# Reading a minibinder's interface with a TIP41-like protein

The surface this binder covers, on a TIP41-like protein from Strongyloidea, is a patch of β-sheet bordered by a loop and by helices. It mixes hydrophobic side chains, arginines and exposed backbone.

Target sequence: MREPGRNASEILAHARRSARKQDEFYRGGFHFIAVWDHILESQCAHVTNAGGDADTECSRCLFERSLSLPELPEMVFPKNTLTIDFTQFPGCSINFNALDALEMVSDNTLPEVQVAPSSVWQESRQGITNKMAHPFDWTFTSRYAGSVHGCTIESSDETIDLERLKRQEPIGFYAQVTLYEDELADHGTAQMSVRLRVMPDFFFVLMRFYLRIDRVLVRVCDTRLLGDNGKDYMIREWSLREAKVADLEHLPPEVLLDGNQVWESLPIVEVRNEKIKPIIS

The starting design, a 91-residue minibinder: MRKLTDEEFEFLIDSLADYPEEAEKAREWFEANPDIEIINLDFSAFDFSEARLVSADDEGITFRVYDLDIGVDRDLTIKSDGEVWLAGVDD

Predicted structure:
């Protein structure tokens, strides 16, 4: 009998249990930097280290001070980042990080759900009951598409051609970082992560937010980013896809549990196509 | 560049456990290439749950896996020189 619960992520997570790590790569006029560090600790360092050398604000205090959330996700990686710099244009970059992602959490434009929020969220929203169907920002849905510095962002008709990724080519550099994850008080999952692959002539990024509220809703927000070698711009495509689980019952159950498989089955709700260019002055 | 960990070695071979002859060929290949160094690839970028061994020879070892970024099957090759390649699955 096959051992239940083991999968690729669990096995490889065991193989990669390390303290802070960093990796970097240069190609095609871009500099790629990935940073991994441990999960946000459950207690503030000031509480556990009274009278200590706390000259710098701990990550928990920073997140709690900076965000208007009643509760943070169960798993936050405050120092995990992915950064892409234009090497020819100092100061022009895009960075992916958990703090900026969580700052953009909002459900105020999304369909109401018929699932009771967690007790912490119920208390923060005083008067919320199971009889009141309200948008819930405790799903940690975020419209974050990366933190852009020193660049202009313009609407564009230029799109990313995914057929380029199907070519027979070597991978020059790869990185994947998780920003945050939550189990929605055992009602599902919310997760945001970002992946980069650098190919001979271009790089491709996928940042995916995946939400499943069990038996209610599936949502995927994707940010795709592509930069060609030698070009002074990046193409960014953002999309929101979602469907009620009732409209997805024709799919195998395992597909619903995996944002990487379910995303193509979700209707597009909104898209944005953009070009990110250095500011030249 | 990095060496494969023992855990990664076992993960790749165990992904072929339903096909003992393929798993044995993969083990032999890695034993013949014990100091191979590759890019810092995270194998969780692919779904190995139904992986198959396409080939294992002097040029490299190739797994058929599902590419999670683009939603299709791909042939993932680790070459004997440590390069990592992706290719489309032939019909």
């Amino acid at each position: 009998m096959r051992e239940p619960g083991r999968n690729a992520s669990e096995i490889l997570a065991h193989a990669r249990r390390s303290a802070r790590k960093q990796d970097e790569f240069y190609r095609g006029g871009f500099h790629f930097i990935a940073v991994w560090d441990h999960i946000l600790e459950s207690q503030c360092a000031h509480v556990t280290n009274a009278g200590g050398d706390a000259d710098t604000e701990c990550s928990r205090c920073l997140f709690e001070r900076s965000l208007s959330l009643p509760e943070l996700p169960e798993m936050v990686f405050p120092k995990n980042t992915l950064t892409i710099d234009f090497t020819q244009f100092p100061g022009c970059s895009i960075n992916f990080n958990a703090l900026d992602a969580l700052e953009m959490v909002s459900d105020n434009t999304l369909p109401e759900v018929q699932v009771a929020p967690s007790s912490v969220w119920q208390e923060s929203r005083q008067g919320i009951t199971n009889k009141m169907a309200h948008p819930f920002d405790w799903t940690f849905t975020s419209r974050y598409a990366g933190s852009v510095h020193g660049c202009t962002i313009e609407s564009s008709d230029e799109t990313i051609d995914l057929e380029r990724l199907k070519r027979q080519e070597p991978i020059g550099f790869y990185a994947q970082v998780t920003l945050y994850e939550d189990e929605l008080a055992d009602h599902g999952t919310a997760q945001m992560s970002v992946r980069l692959r650098v190919m001979p002539d271009f790089f491709f990024v996928l940042m995916r937010f995946y939400l499943r509220i069990d038996r209610v809703l599936v949502r995927v927000c994707d940010t795709r980013l592509l930069g060609d070698n030698g070009k002074d711009y990046m193409i960014r495509e953002w999309s929101l896809r979602e469907a009620k689980v009732a409209d997805l019952e024709h799919l195998p159950p395992e597909v619903l549990l995996d944002g990487n498989q379910v995303w193509e089955s979700l209707p597009i709700v909104e898209v944005r196509n953009e070009k990110i260019k250095p500011i030249i002055s | 560049m990095r060496k494969l960990t023992d855990e990664e070695f076992e993960f790749l071979i165990d992904s072929l456990a339903d096909y003992p002859e393929e798993a044995e060929k993969a083990r032999e290949w890695f034993e013949a290439n014990p100091d191979i160094e590759i890019i810092n690839l995270d194998f969780s970028a692919f779904d190995f749950s139904e992986a198959r061994l396409v080939s294992a020879d002097d040029e490299g070892i190739t797994f058929r896996v599902y590419d999670l970024d683009i939603g299709v099957d791909r042939d993932l090759t680790i070459k004997s020189d440590g390069e990592v390649w992706l290719a489309g699955v032939d019909d």

All structures here are computed, and each outcome reflects a predicted assessment of the interface, not a measured affinity. Each round tests a variant against the reference, the best design so far, and its substitutions are carried forward only if it does better.

## The binder loop over target Ile171 and Tyr174

Round 1 makes p.Ile39Val, shortening a binder loop residue that rests against target Ile171. The predicted verdict is detrimental. Valine only grazes Ile171, which suggests that isoleucine's extra carbon is needed to reach this hydrophobic neighbor.

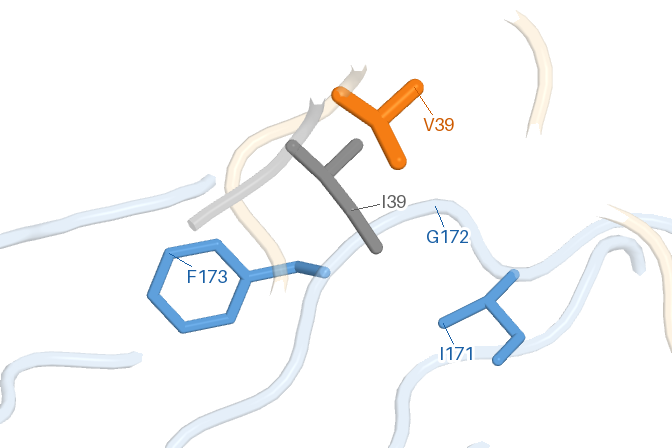
The p.Ile39Val site, with the old side chain in gray, the new one in orange, and target Ile171, Gly172 and Phe173 in blue. Only one of the repeated predictions is pictured each time, with dashes for its possible hydrogen bonds; the text follows the consensus of the predictions, so the two can differ.

Round 2 tries p.Leu41Tyr. The binder's leucine lies against target Tyr174 and makes a backbone hydrogen bond to target Arg16. The variant is expected to bind less tightly than the reference. Tyrosine touches both Ile171 and Tyr174, but the hydrogen bond disappears, perhaps because the ring displaces the loop.

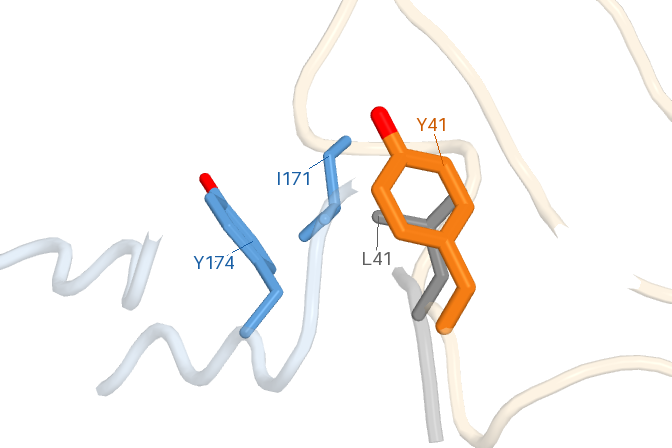
The p.Leu41Tyr site with target Ile171 and Tyr174.

Round 3 brings p.Asn40Ala, at a loop residue that hydrogen-bonds to target Arg16 and Asp23. After this substitution, the binder is predicted to bind more loosely. Only a backbone bond to Arg16 is left, so losing the polar amide may be the cost.

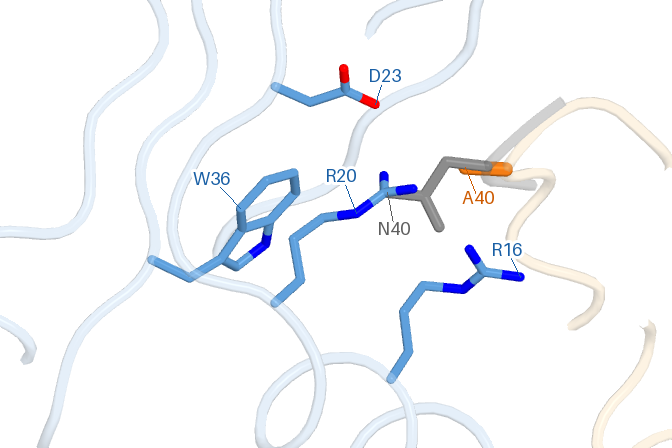
The p.Asn40Ala site with target Arg16, Arg20, Asp23 and Trp36.

## The binder strand along the target loop

Round 4 makes p.Trp85Tyr in the binder's fourth strand, where tryptophan spans target Gln168, Glu169 and Pro170. The computed verdict is unfavorable. Tyrosine keeps the latter two contacts but misses Gln168, probably because a single ring covers less of the loop.

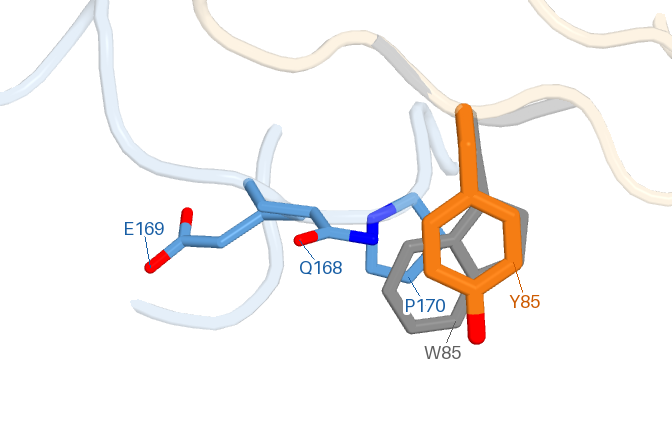
The p.Trp85Tyr site with target Gln168, Glu169 and Pro170.

Round 5 tests p.Leu86Lys next door. This leucine pairs its backbone with that of target Glu169 and leans on target Ile171. The variant is expected to bind far less tightly than the reference. Lysine keeps both contacts, reaches target Met199, forms a salt bridge with Glu169 and hydrogen-bonds to the target backbone at Leu165 and Arg167. These gains probably cannot repay the cost of stripping water from a charge in a partly hydrophobic site.

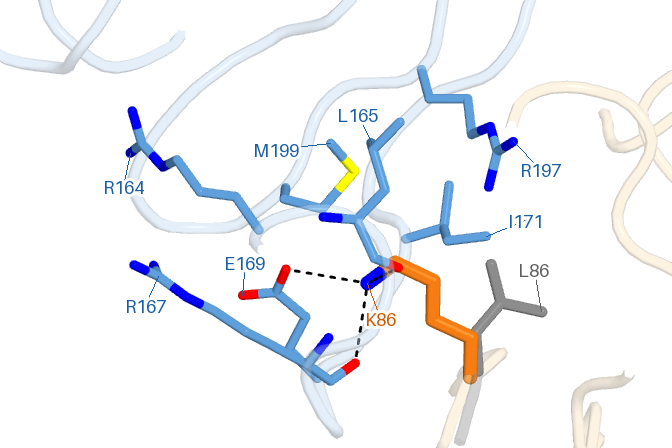
The p.Leu86Lys site with target residues including Leu165, Arg167, Glu169, Ile171 and Met199.

Round 6 combines p.Val72Ile + p.Trp85Tyr. Binder Val72, in the third strand, just brushes target Lys166, while Trp85 covers the target loop. With both changes, predicted binding is looser. Isoleucine settles against Lys166, but tyrosine again misses Gln168. Since p.Trp85Tyr is unfavorable alone, it could account for the result.

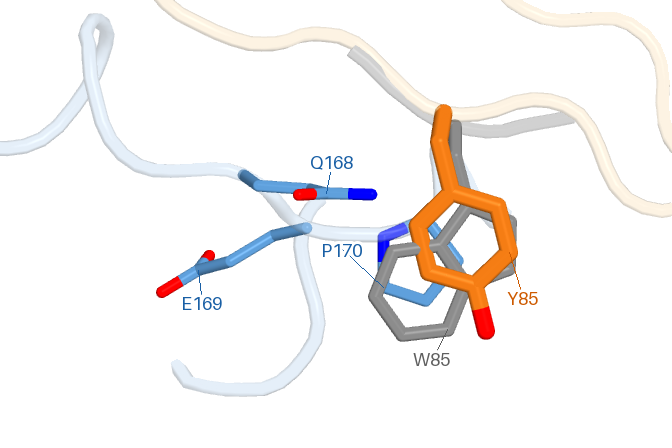
The p.Trp85Tyr site in the double variant, with target Gln168, Glu169 and Pro170.

## The edge near target Asn260 and Gln261

Round 7 introduces p.Tyr66Lys in the binder's second strand, where tyrosine makes only glancing contact with target Asn260 and Gln261. The predicted verdict is beneficial, and the variant becomes the reference. Lysine has no stable partner in this model, so its own contacts do not explain the gain. Elsewhere, binder Asp69 now meets target Phe204, and binder Asn40 loses its bond to target Asp23.

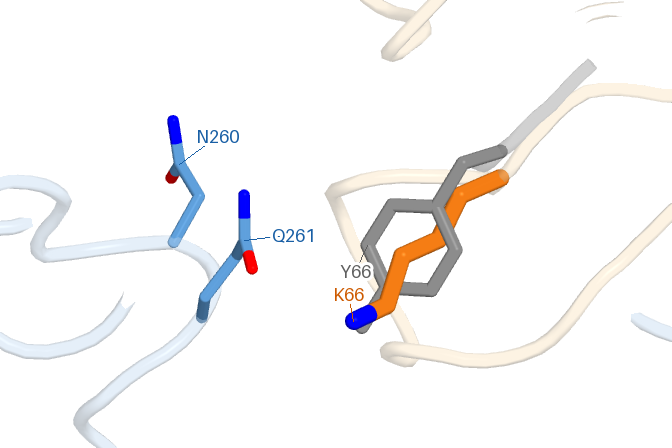
The p.Tyr66Lys site with target Asn260 and Gln261.

Round 8 pairs p.Leu16Phe + p.Asp47Gly. Leu16, in the binder's first helix, has no lasting contact with the target, while its loop residue Asp47 hydrogen-bonds to target Gln261. The variant is expected to bind more tightly than the reference, so both substitutions are kept. Neither new residue holds a target contact, though binder Ala45 moves from target Tyr174 to Arg195. Glycine may let the loop relax, but the two effects cannot be separated.

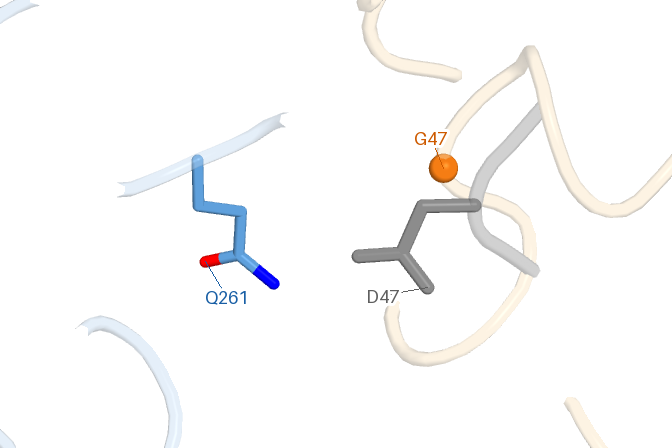
The p.Asp47Gly site with target Gln261.

## Across the target sheet and its neighboring loop

Round 9 makes p.Leu41Ser, replacing the binder leucine that sits on target Tyr174. Afterward, the binder is predicted to hold more loosely. Serine hardly reaches Tyr174, the binder shifts, and its Asp42 also leaves that ring. A small polar side chain seems unable to anchor this loop.

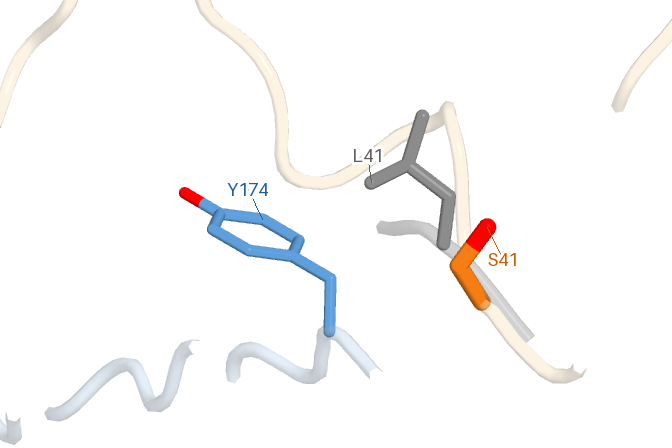
The p.Leu41Ser site with target Tyr174, the old binder superimposed on the new pose.

Round 10 tries p.Ala87His, where the binder's fourth strand touches target Gln168. The computed verdict is detrimental. Histidine keeps that contact and adds a hydrogen bond to it, but the pose changes and binder Ala45 loses target Arg195. Making room for the ring may disturb the wider fit.

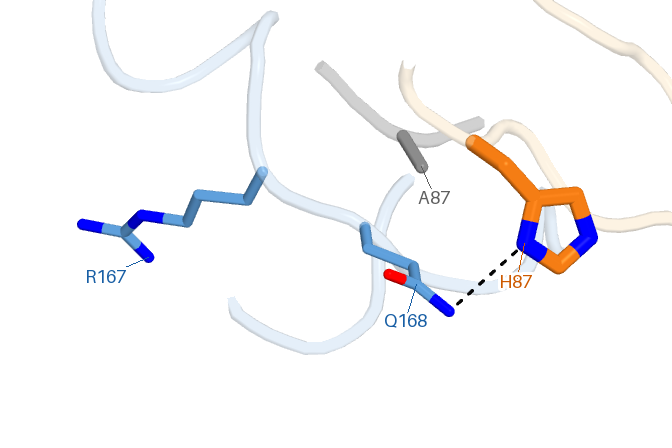
The p.Ala87His site with target Arg167 and Gln168.

Round 11 tests p.Asp69Thr + p.Leu86Lys. Binder loop residue Asp69 forms salt bridges with target Arg195 and Arg197 and touches Phe204 and Leu206, while binder Leu86 meets target Glu169 and Ile171. The variant is expected to bind far more weakly than the reference. Threonine touches both arginines and hydrogen-bonds to Arg197, but cannot balance their charge. Lysine now touches only target Gln168, and the displaced binder loses its loop contacts with Ile171 and Tyr174. The missing salt bridges plausibly matter, although p.Leu86Lys was already very damaging alone.

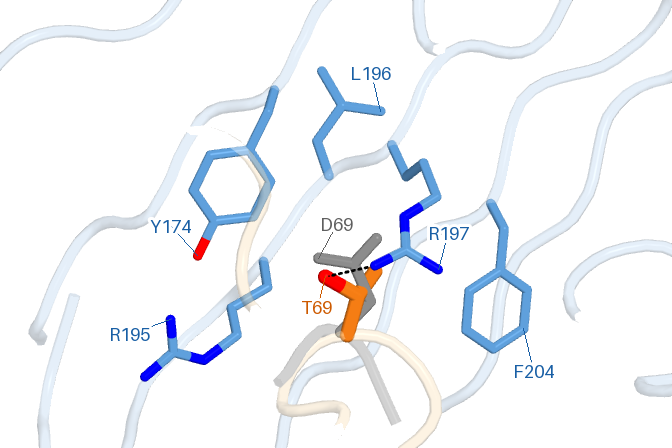
The p.Asp69Thr site with target Tyr174, Arg195, Arg197 and Phe204, the old binder superimposed on the new pose.

Round 12 applies p.Leu41Phe to the leucine lying on target Tyr174. After the change, modelled binding is looser. Phenylalanine contacts both Ile171 and Tyr174, so lost contacts are no explanation. With tyrosine and serine also unfavorable, the site appears to prefer leucine's size and branched shape.

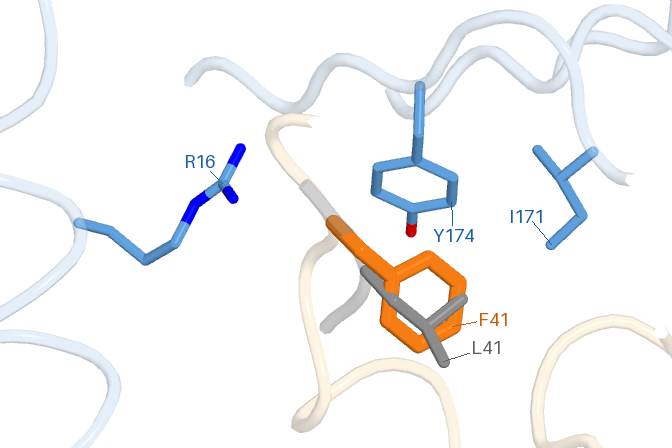
The p.Leu41Phe site with target Arg16, Ile171 and Tyr174.

Round 13 joins p.Phe46Leu + p.Leu86Glu. Binder loop residue Phe46 lies against target Tyr174 and Arg197, and binder Leu86 adjoins target Glu169 and Ile171. The predicted verdict is strongly detrimental. The pose shifts, and Leu46 keeps only Tyr174. Glutamate retains the old contacts, reaches target Met199 and forms a salt bridge with Arg197. As with lysine, burying a charge may be costly, but the lost phenylalanine could also contribute.

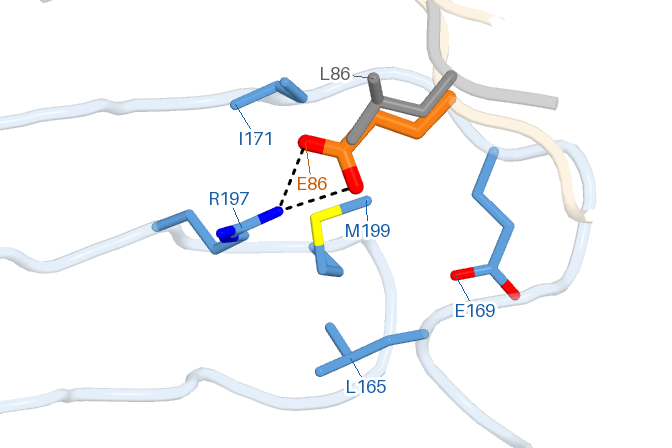
The p.Leu86Glu site with target Leu165, Glu169, Ile171, Arg197 and Met199.

## The binder strands facing the target helices

Round 14 makes p.Arg74Phe in the binder's third strand. The arginine hydrogen-bonds to the target backbone at Leu165, Lys166 and Arg167, rests on Lys166, and sits near the like charge of target Arg197. The variant is expected to bind about as well as the reference and is not kept. Phenylalanine lies against Leu165 and Lys166. New packing and relief from repulsion may offset the lost hydrogen bonds.

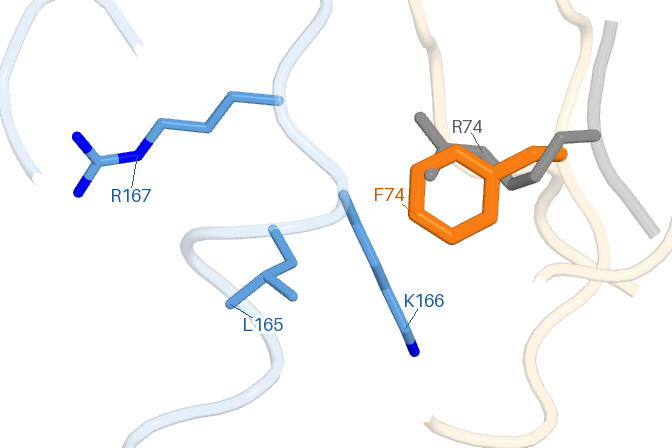
The p.Arg74Phe site with target Leu165, Lys166 and Arg167.

Round 15 combines p.Arg74Met + p.Trp85Tyr, changing that same arginine and the tryptophan over target Gln168 to Pro170. After both, the binder is predicted to bind far more loosely. Methionine touches only Lys166, tyrosine misses Gln168, and the binder moves, losing loop contacts with target Ile171 and Tyr174. The drop exceeds that of p.Trp85Tyr alone, but the reference has changed since then, leaving methionine's share uncertain.

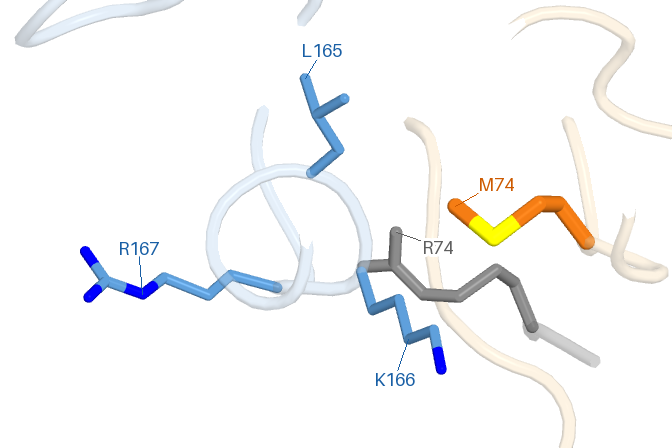
The p.Arg74Met site with target Leu165, Lys166 and Arg167.

Round 16 tries p.Lys66Ser. In the current reference, this binder lysine forms a salt bridge with target Glu264. The computed verdict is strongly unfavorable. Serine finds no steady partner, the pose changes, and binder Ile39, Leu41 and Asp42 lose their hold on target Ile171 and Tyr174. The salt bridge may help orient the whole binder.

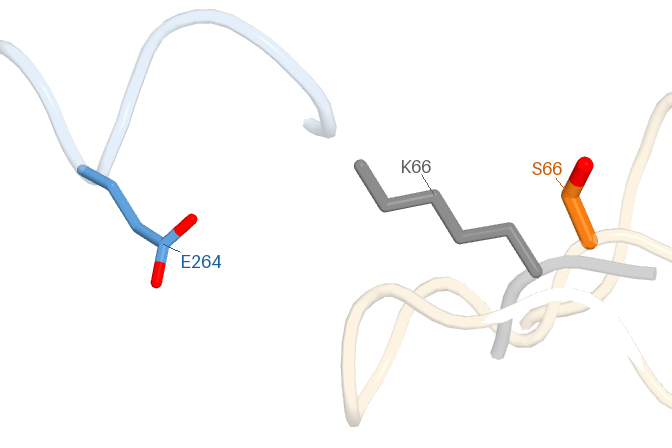
The p.Lys66Ser site with target Glu264.

Round 17 tests p.Arg74Ser, replacing the arginine that bonds to the target backbone from Leu165 to Arg167. The variant is expected to bind more tightly than the reference and takes its place. Serine makes no persistent target contact, and binder Leu86 loses its packing against target Ile171. Relief from repulsion by target Arg197 may help, but phenylalanine also removes the charge, with no gain. Serine's small size may therefore matter too, though the contacts leave this unsettled.

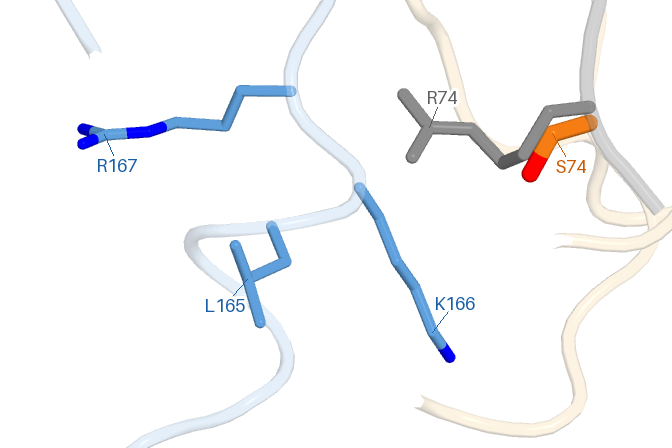
The p.Arg74Ser site with target Leu165, Lys166 and Arg167.

## The interface as a whole

The best design carries p.Leu16Phe + p.Asp47Gly + p.Tyr66Lys + p.Arg74Ser. It is predicted to bind far better than the starting design, and its interface is modelled with confidence.

Final sequence: MRKLTDEEFEFLIDSFADYPEEAEKAREWFEANPDIEIINLDFSAFGFSEARLVSADDEGITFRVKDLDIGVDSDLTIKSDGEVWLAGVDD

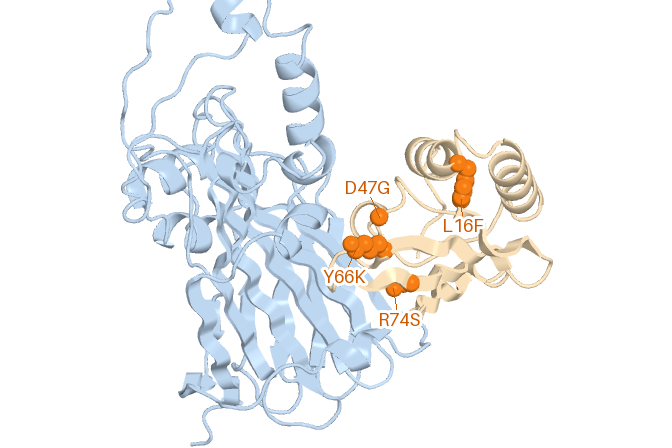
The final complex, with the target in pale blue, the binder in pale orange, and side chains that differ from the start as orange spheres.

The predictions favor branched hydrophobic side chains, binder Ile39 and Leu41, over target Ile171 and Tyr174, with a polar Asn40 between them. Along the target loop, they favor backbone pairing through binder Val84, Leu86 and Gly88, with a broad tryptophan at 85, an uncharged leucine at 86 and a small alanine at 87.

The favored design also matches charges. Binder Asp67 and Asp69 engage target Arg197, Asp69 also engages Arg195, and binder Lys66 meets target Glu264. Serine is the best residue tried at binder position 74, while Phe16 and Gly47 are supported only as a pair.

The predictions argue against shrinking binder residues 39, 40 or 85, putting serine at 41 or 66, adding rings at 41 or 87, and placing a charge at 86, most clearly lysine. On this surface, they appear to reward a side chain that fits its surroundings more than one that simply adds contacts.